The surface this nanobody covers is made of a short run of β-strand and the helices beside it, on an HPr-rel-A system PqqD family protein from the Terrabacteria group. It offers an exposed strand edge, several aromatic side chains and a leucine-rich patch. The structures and binding effects described here are all computed, and none has been measured.

Target sequence: MSLFQLVEHAVFDTTDGDGVLLDGLSGYYFHLNPVATRMLEAALCYPTLDEVVARLHDAIEADDATLRDGVSLLQAQLRVHHLLVNEKGTAIS

Starting nanobody: QVQLVETGGGLVQPGGSLRLSCTASGFISPLKTLTWYRQAPGKQRELVAVIYPLGLMTNYTDSVRGRFTISRDNTKNMVYLQMNSLKPEDTAVYYCNVEGNSSWGQGTQVTVSS

In silico complex, binder last:
Amino acid sequence: MSLFQLVEHAVFDTTDGDGVLLDGLSGYYFHLNPVATRMLEAALCYPTLDEVVARLHDAIEADDATLRDGVSLLQAQLRVHHLLVNEKGTAIS
Amino acid sequence: QVQLVETGGGLVQPGGSLRLSCTASGFISPLKTLTWYRQAPGKQRELVAVIYPLGLMTNYTDSVRGRFTISRDNTKNMVYLQMNSLKPEDTAVYYCNVEGNSSWGQGTQVTVSS
């Protein structure tokens, strides 16, 4: 199971390089910058933040903390827009 | 609350370009969402462009997509709107604002003469 899972009505497209994320229900259309595009690609493929960050180090020159913060912020933004599948009933403090 | 000052408006011909700038009286966290709005005479203020925290994502109203570009310079505490291929329907007073701020600047007038 990947770190991020998009809802079924979301479409992620990187055909032109930079990612575009379309919400098929609302019609909202988000442009992702190059870094966010790589982050989402990796988060859709790898199951843990550690693995995502390791993959990003192959493509992006940034320190570990910066990559972790960026991925976490992207996740939060996607959740606010209801574009990620909610995790099953796991409580966190 | 911060005070916002919009600059860069003016009179241009159709097809022209303008770059709007927005400055704030105080620090704006890079983690805040910034938005450009516009208001034409007799109409309600409408969203034009959004830049999300750290610039990871942006969004545009359909009528300006591909012509306008929102950006931010966190080192100068500034946000910009590059407007290309301007059309008469872009004529409006343009305002910026930041997430959580209830105050509005005076705006900057953009007039595209046919």

Residues are numbered sequentially along each chain, without an antibody numbering scheme. The starting binder works mostly through CDR2. The backbones of its Gly55 and Leu56 hydrogen-bond to target Asn33, and that of Thr58 pairs with target His31. Binder Leu56 and Met57 fill the hydrophobic patch, which includes target Leu73, Leu74 and Leu78, while Tyr52 rests against target Phe30 and His81.

The first mutant, L54G, comes out ahead of the starting design in the prediction. Leu54 in CDR2 lies against target Leu73, which the glycine only grazes. Binder Leu31 now reaches Leu73, while Pro53 loses touch with it and Met57 with target Leu74. Since losing a hydrophobic side chain helps, the loop may benefit from glycine's wider range of backbone angles. This becomes the best design so far.

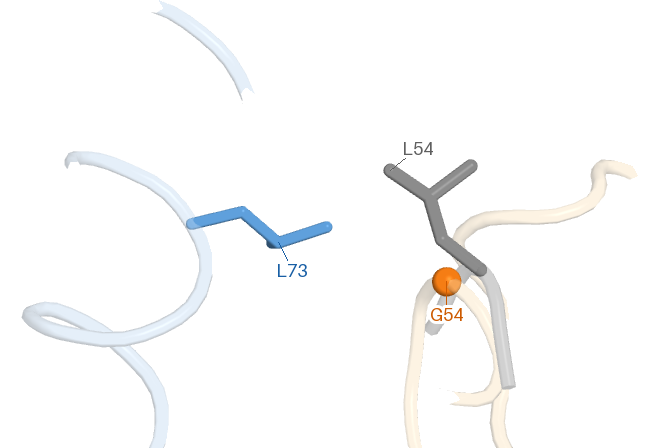
L54G beside target Leu73, with the old side chain in gray, the new one in orange and target residues in blue. Dashes in these pictures mark polar contacts in a single prediction; the discussion ignores those that don't recur across predictions.

With Y52L added, predicted affinity falls sharply. Tyr52 in CDR2 sets its ring against target Phe30 and His81, and the leucine version yields no reliable model of the complex, so there are no new contacts to compare. In this background the ring may be needed to hold the binder in place. Tyr52 stays.

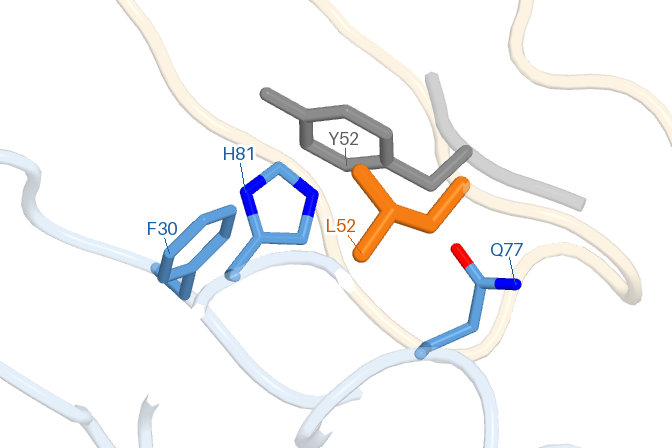
Y52L with target Phe30, Gln77 and His81.

N59M is expected to enhance affinity. Asn59, at the end of CDR2, only brushes target Tyr28 and Tyr29, whereas methionine settles among Tyr28, Phe30 and His81. A flexible, sulfur-containing side chain suits aromatic rings, which probably explains the gain. Binder Tyr52 leaves Phe30 for target Gln77 and gains a hydrogen bond to His81, Pro53 trades its packing against Gln77 for a backbone hydrogen bond, and Leu31 leaves target Leu73. The best design so far now carries L54G and N59M.

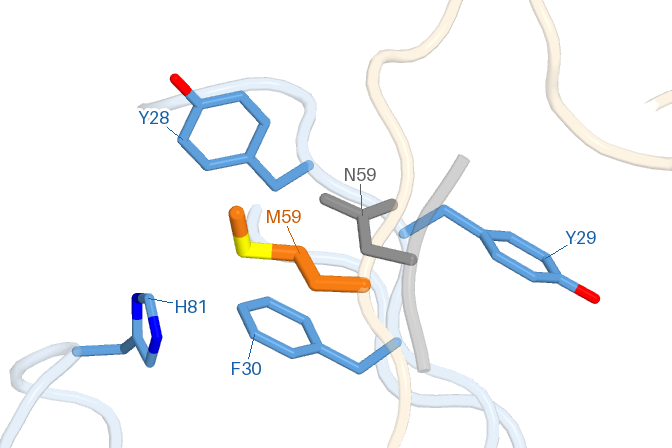
N59M with target Tyr28, Tyr29, Phe30 and His81.

T58N leaves predicted affinity about where it was. This CDR2 position pairs with target His31 through main-chain atoms, which asparagine supplies just as threonine does. Binder Met57 picks up a contact with target Leu32, to no clear benefit, and Thr58 is retained.

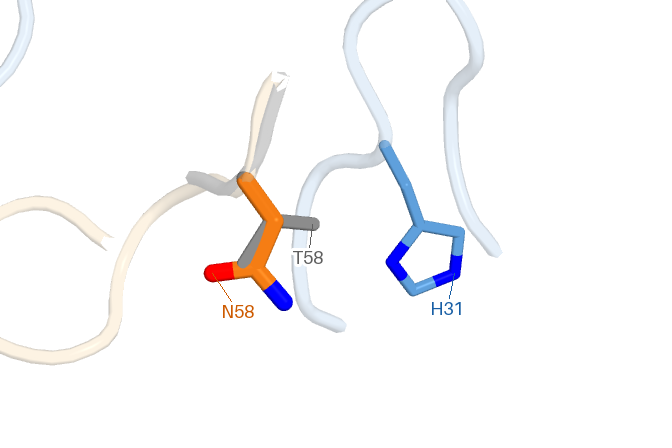
T58N next to target His31.

M57V is computed to be unfavorable. Binder Met57 stretches across target Phe30, Gln77 and Leu78, and valine reaches only Phe30. Both residues are hydrophobic, so the likely problem is length: a short, branched side chain cannot span the space from strand to helix. The methionine is kept.

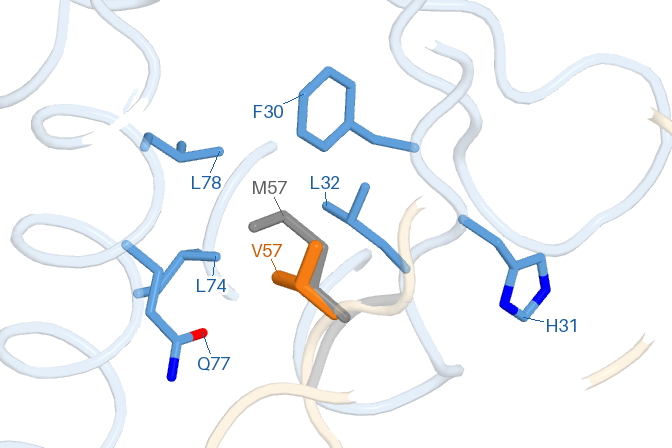
M57V with target Phe30, His31, Leu32, Leu74, Gln77 and Leu78.

The G55L mutant comes out behind in the prediction. The backbone at this CDR2 position still hydrogen-bonds to target Asn33, and the leucine side chain finds nothing on the target to touch. The contacts don't explain the loss, though a bulky residue may sit poorly in this part of the loop. Gly55 remains.

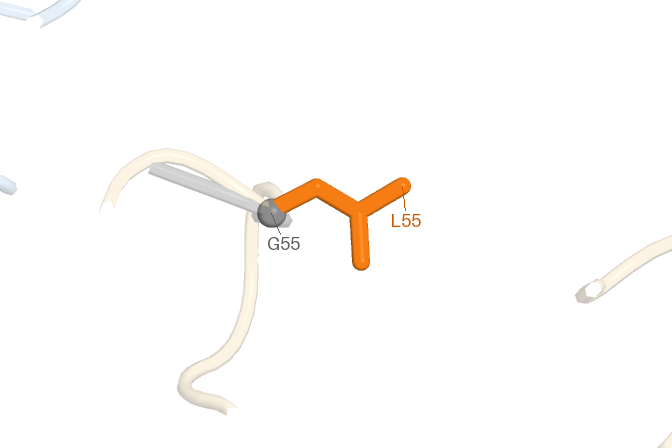
G55L, with no target residue near enough to be drawn.

M59G is predicted to be severely damaging. Binder Met59 nestles against target Tyr28, Phe30 and His81, while glycine makes only glancing contact with Tyr29 and Phe30. Together with the asparagine result, this suggests that the aromatic cluster needs a sizeable nonpolar side chain to cover it. Met59 stays.

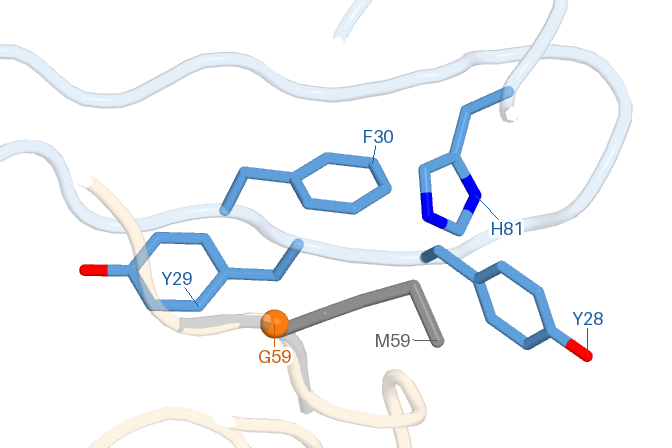
M59G with target Tyr28, Tyr29, Phe30 and His81.

Y52L is tried again, now in the design with Met59, and predicted affinity rises. Here Tyr52 touches target Gln77 and His81 and hydrogen-bonds to the latter. Leucine gives up that bond but contacts both Phe30 and His81. Binder Pro53 regains its packing against Gln77, and Met57 extends to target Leu32 and Leu74.

The only difference from the earlier Y52L mutant is position 59. Plausibly, once Met59 anchors the aromatic cluster, the tyrosine ring is dispensable and a smaller neighbor lets the loop seat more closely. A mutation's effect can reverse when a nearby residue changes. Y52L joins L54G and N59M in the best design so far.

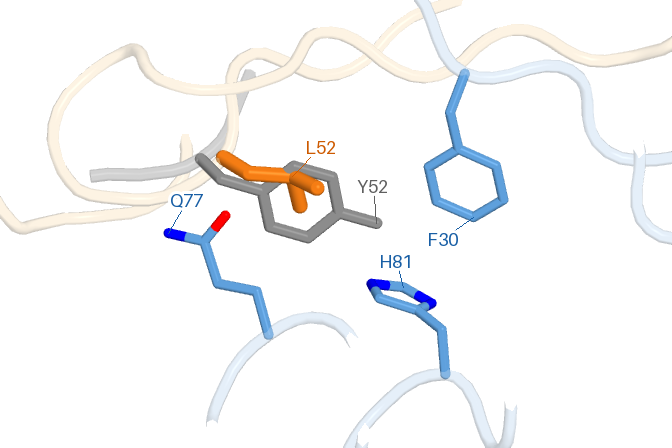
Y52L in the Met59 background, with target Phe30, Gln77 and His81.

T58S is predicted to be tolerated, with no real change in affinity. Serine preserves the main-chain pairing with target His31, so threonine's extra methyl group seems to contribute little. The design keeps Thr58.

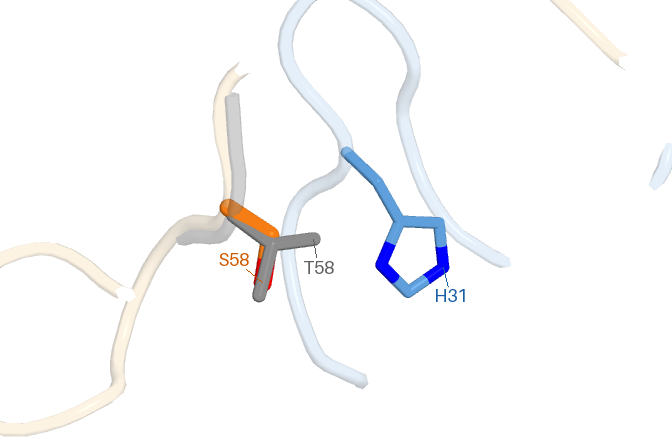
T58S next to target His31.

Restoring the original leucine with G54L is expected to reduce affinity. Leucine makes fuller contact with target Leu73 than glycine does and brings binder Pro53 against it too, but binder Leu52 loses target His81. Extra contact at Leu73 may come at the cost of fit elsewhere in the loop. Gly54, now favored in two backgrounds, is kept.

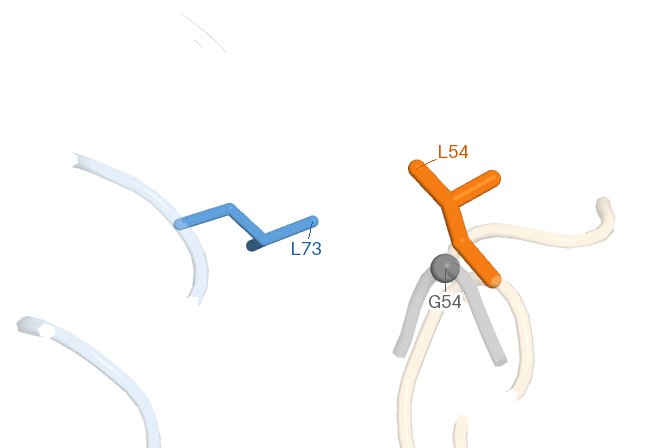
G54L beside target Leu73.

For G55P, predicted affinity falls steeply. The backbone hydrogen bond to target Asn33 survives, but the neighboring contacts change. Binder Leu52 moves from target Phe30 to Gln77, Pro53 no longer nestles against Gln77, and Met57 loses target Leu74. Proline's ring restricts the backbone and probably forces the loop into a less suitable shape, so the mutation is dropped.

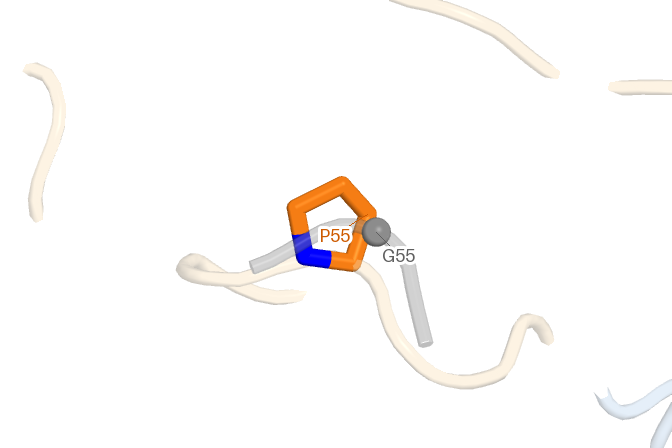
G55P, with no target residue close enough to appear.

The P53T mutant is computed to be unfavorable. Pro53 in CDR2 leans on target Gln77 and hydrogen-bonds to it through the backbone. Threonine loses both interactions and touches target Leu73 instead. Proline likely provides a compact nonpolar surface and a fixed backbone angle that suit this spot on the helix, and it is retained.

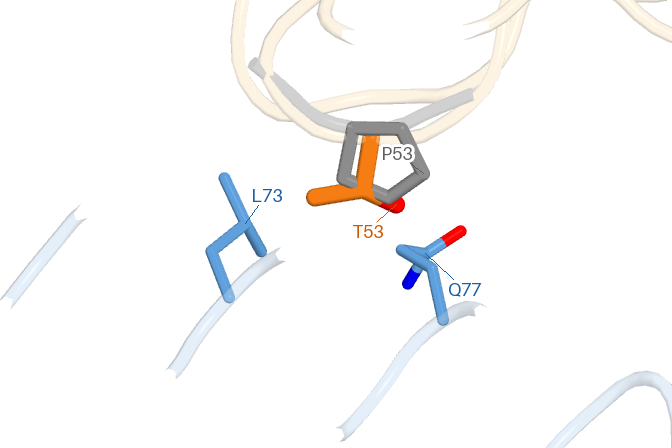
P53T with target Leu73 and Gln77.

T58H comes out roughly level with the best design so far in the prediction. Even with a ring at this position, the backbone pairing with target His31 holds. Binder Pro53 loses its hydrogen bond to target Gln77 at no evident cost, which suggests that this bond is a minor part of what the proline does. Thr58 stays.

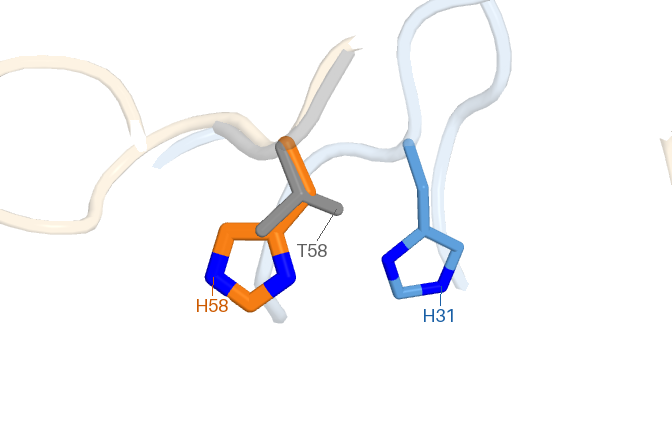
T58H next to target His31.

P53S is predicted to be strongly damaging. Where proline sits snugly against target Gln77, serine only skims Gln77 and Leu73. Like threonine it lacks proline's rigidity, and it also offers less nonpolar surface, which may be why its penalty is larger. Pro53 remains in place.

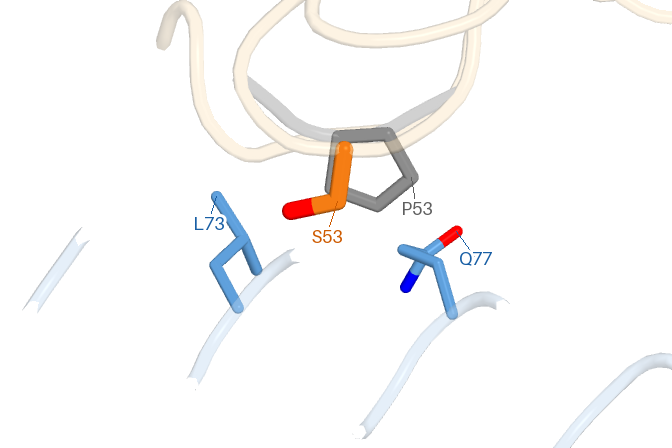
P53S with target Leu73 and Gln77.

G55A is computed to be about neutral. Alanine keeps the backbone hydrogen bond to target Asn33 and adds no contact. Set beside leucine and proline, it suggests that this position accepts a small side chain but not bulk or a locked backbone. With nothing gained, Gly55 is kept.

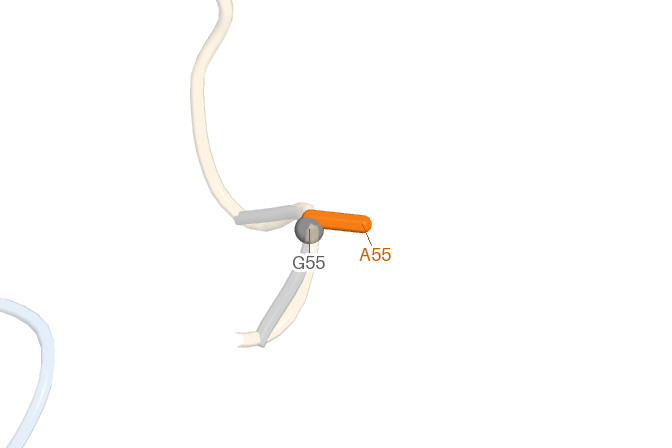
G55A, with no target residue within drawing range.

T58N, retested now that the binder has Leu52, again makes little difference to predicted affinity. The main-chain pairing with target His31 persists, and as with histidine, binder Pro53 loses its hydrogen bond to target Gln77 without a clear penalty. The mutation is not carried forward.

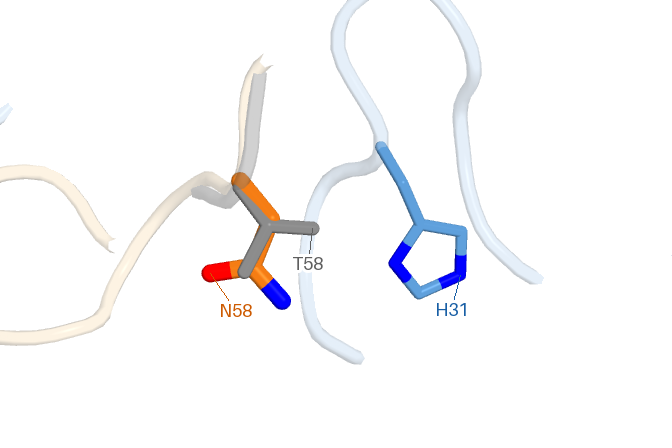
T58N in the Leu52 background, next to target His31.

The best design overall combines Y52L, L54G and N59M. It comes out far ahead of the starting nanobody in the prediction, and its interface is modelled with confidence.

Final nanobody: QVQLVETGGGLVQPGGSLRLSCTASGFISPLKTLTWYRQAPGKQRELVAVILPGGLMTMYTDSVRGRFTISRDNTKNMVYLQMNSLKPEDTAVYYCNVEGNSSWGQGTQVTVSS

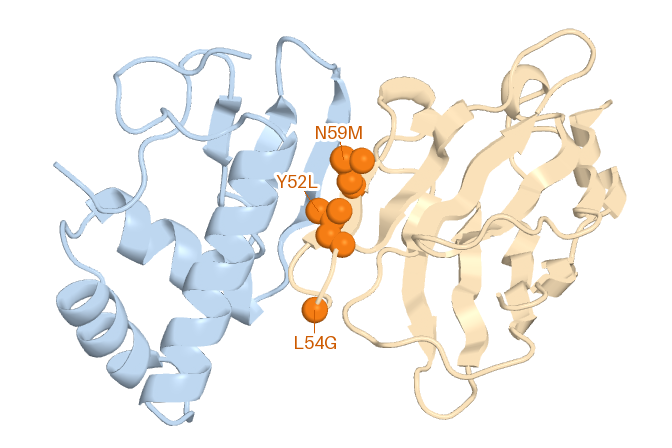
The whole final complex, with the target in pale blue, the binder in pale orange and the side chains that differ from the start as orange spheres.

For this target, the predictions favor a CDR2 that pairs with the strand edge and covers the adjoining surface with nonpolar side chains. Binder Gly55 and Leu56 bond through their backbones to target Asn33, Thr58 to His31, and framework Tyr60 to Tyr29. Framework Asp62 and Arg65 rest against target Gly27 and Tyr29. Side-chain identity matters little at position 58, where threonine, serine, asparagine and histidine fare alike.

The preferences are much tighter elsewhere. Binder position 59 favors methionine against target Tyr28, Phe30 and His81, and position 57 favors a similarly long side chain reaching from Phe30 and Leu32 to Leu74, Gln77 and Leu78. Binder Leu56 covers target Ala36, Leu73 and Leu74, although no alternative is tested there. Position 52 does better with leucine than tyrosine, provided Met59 is present. The loop between them favors proline at 53, glycine at 54, and glycine or alanine at 55. The predictions argue against shortening the side chains at 57 or 59, putting a small polar residue at 53, adding bulk at 54 or 55, and placing proline at 55.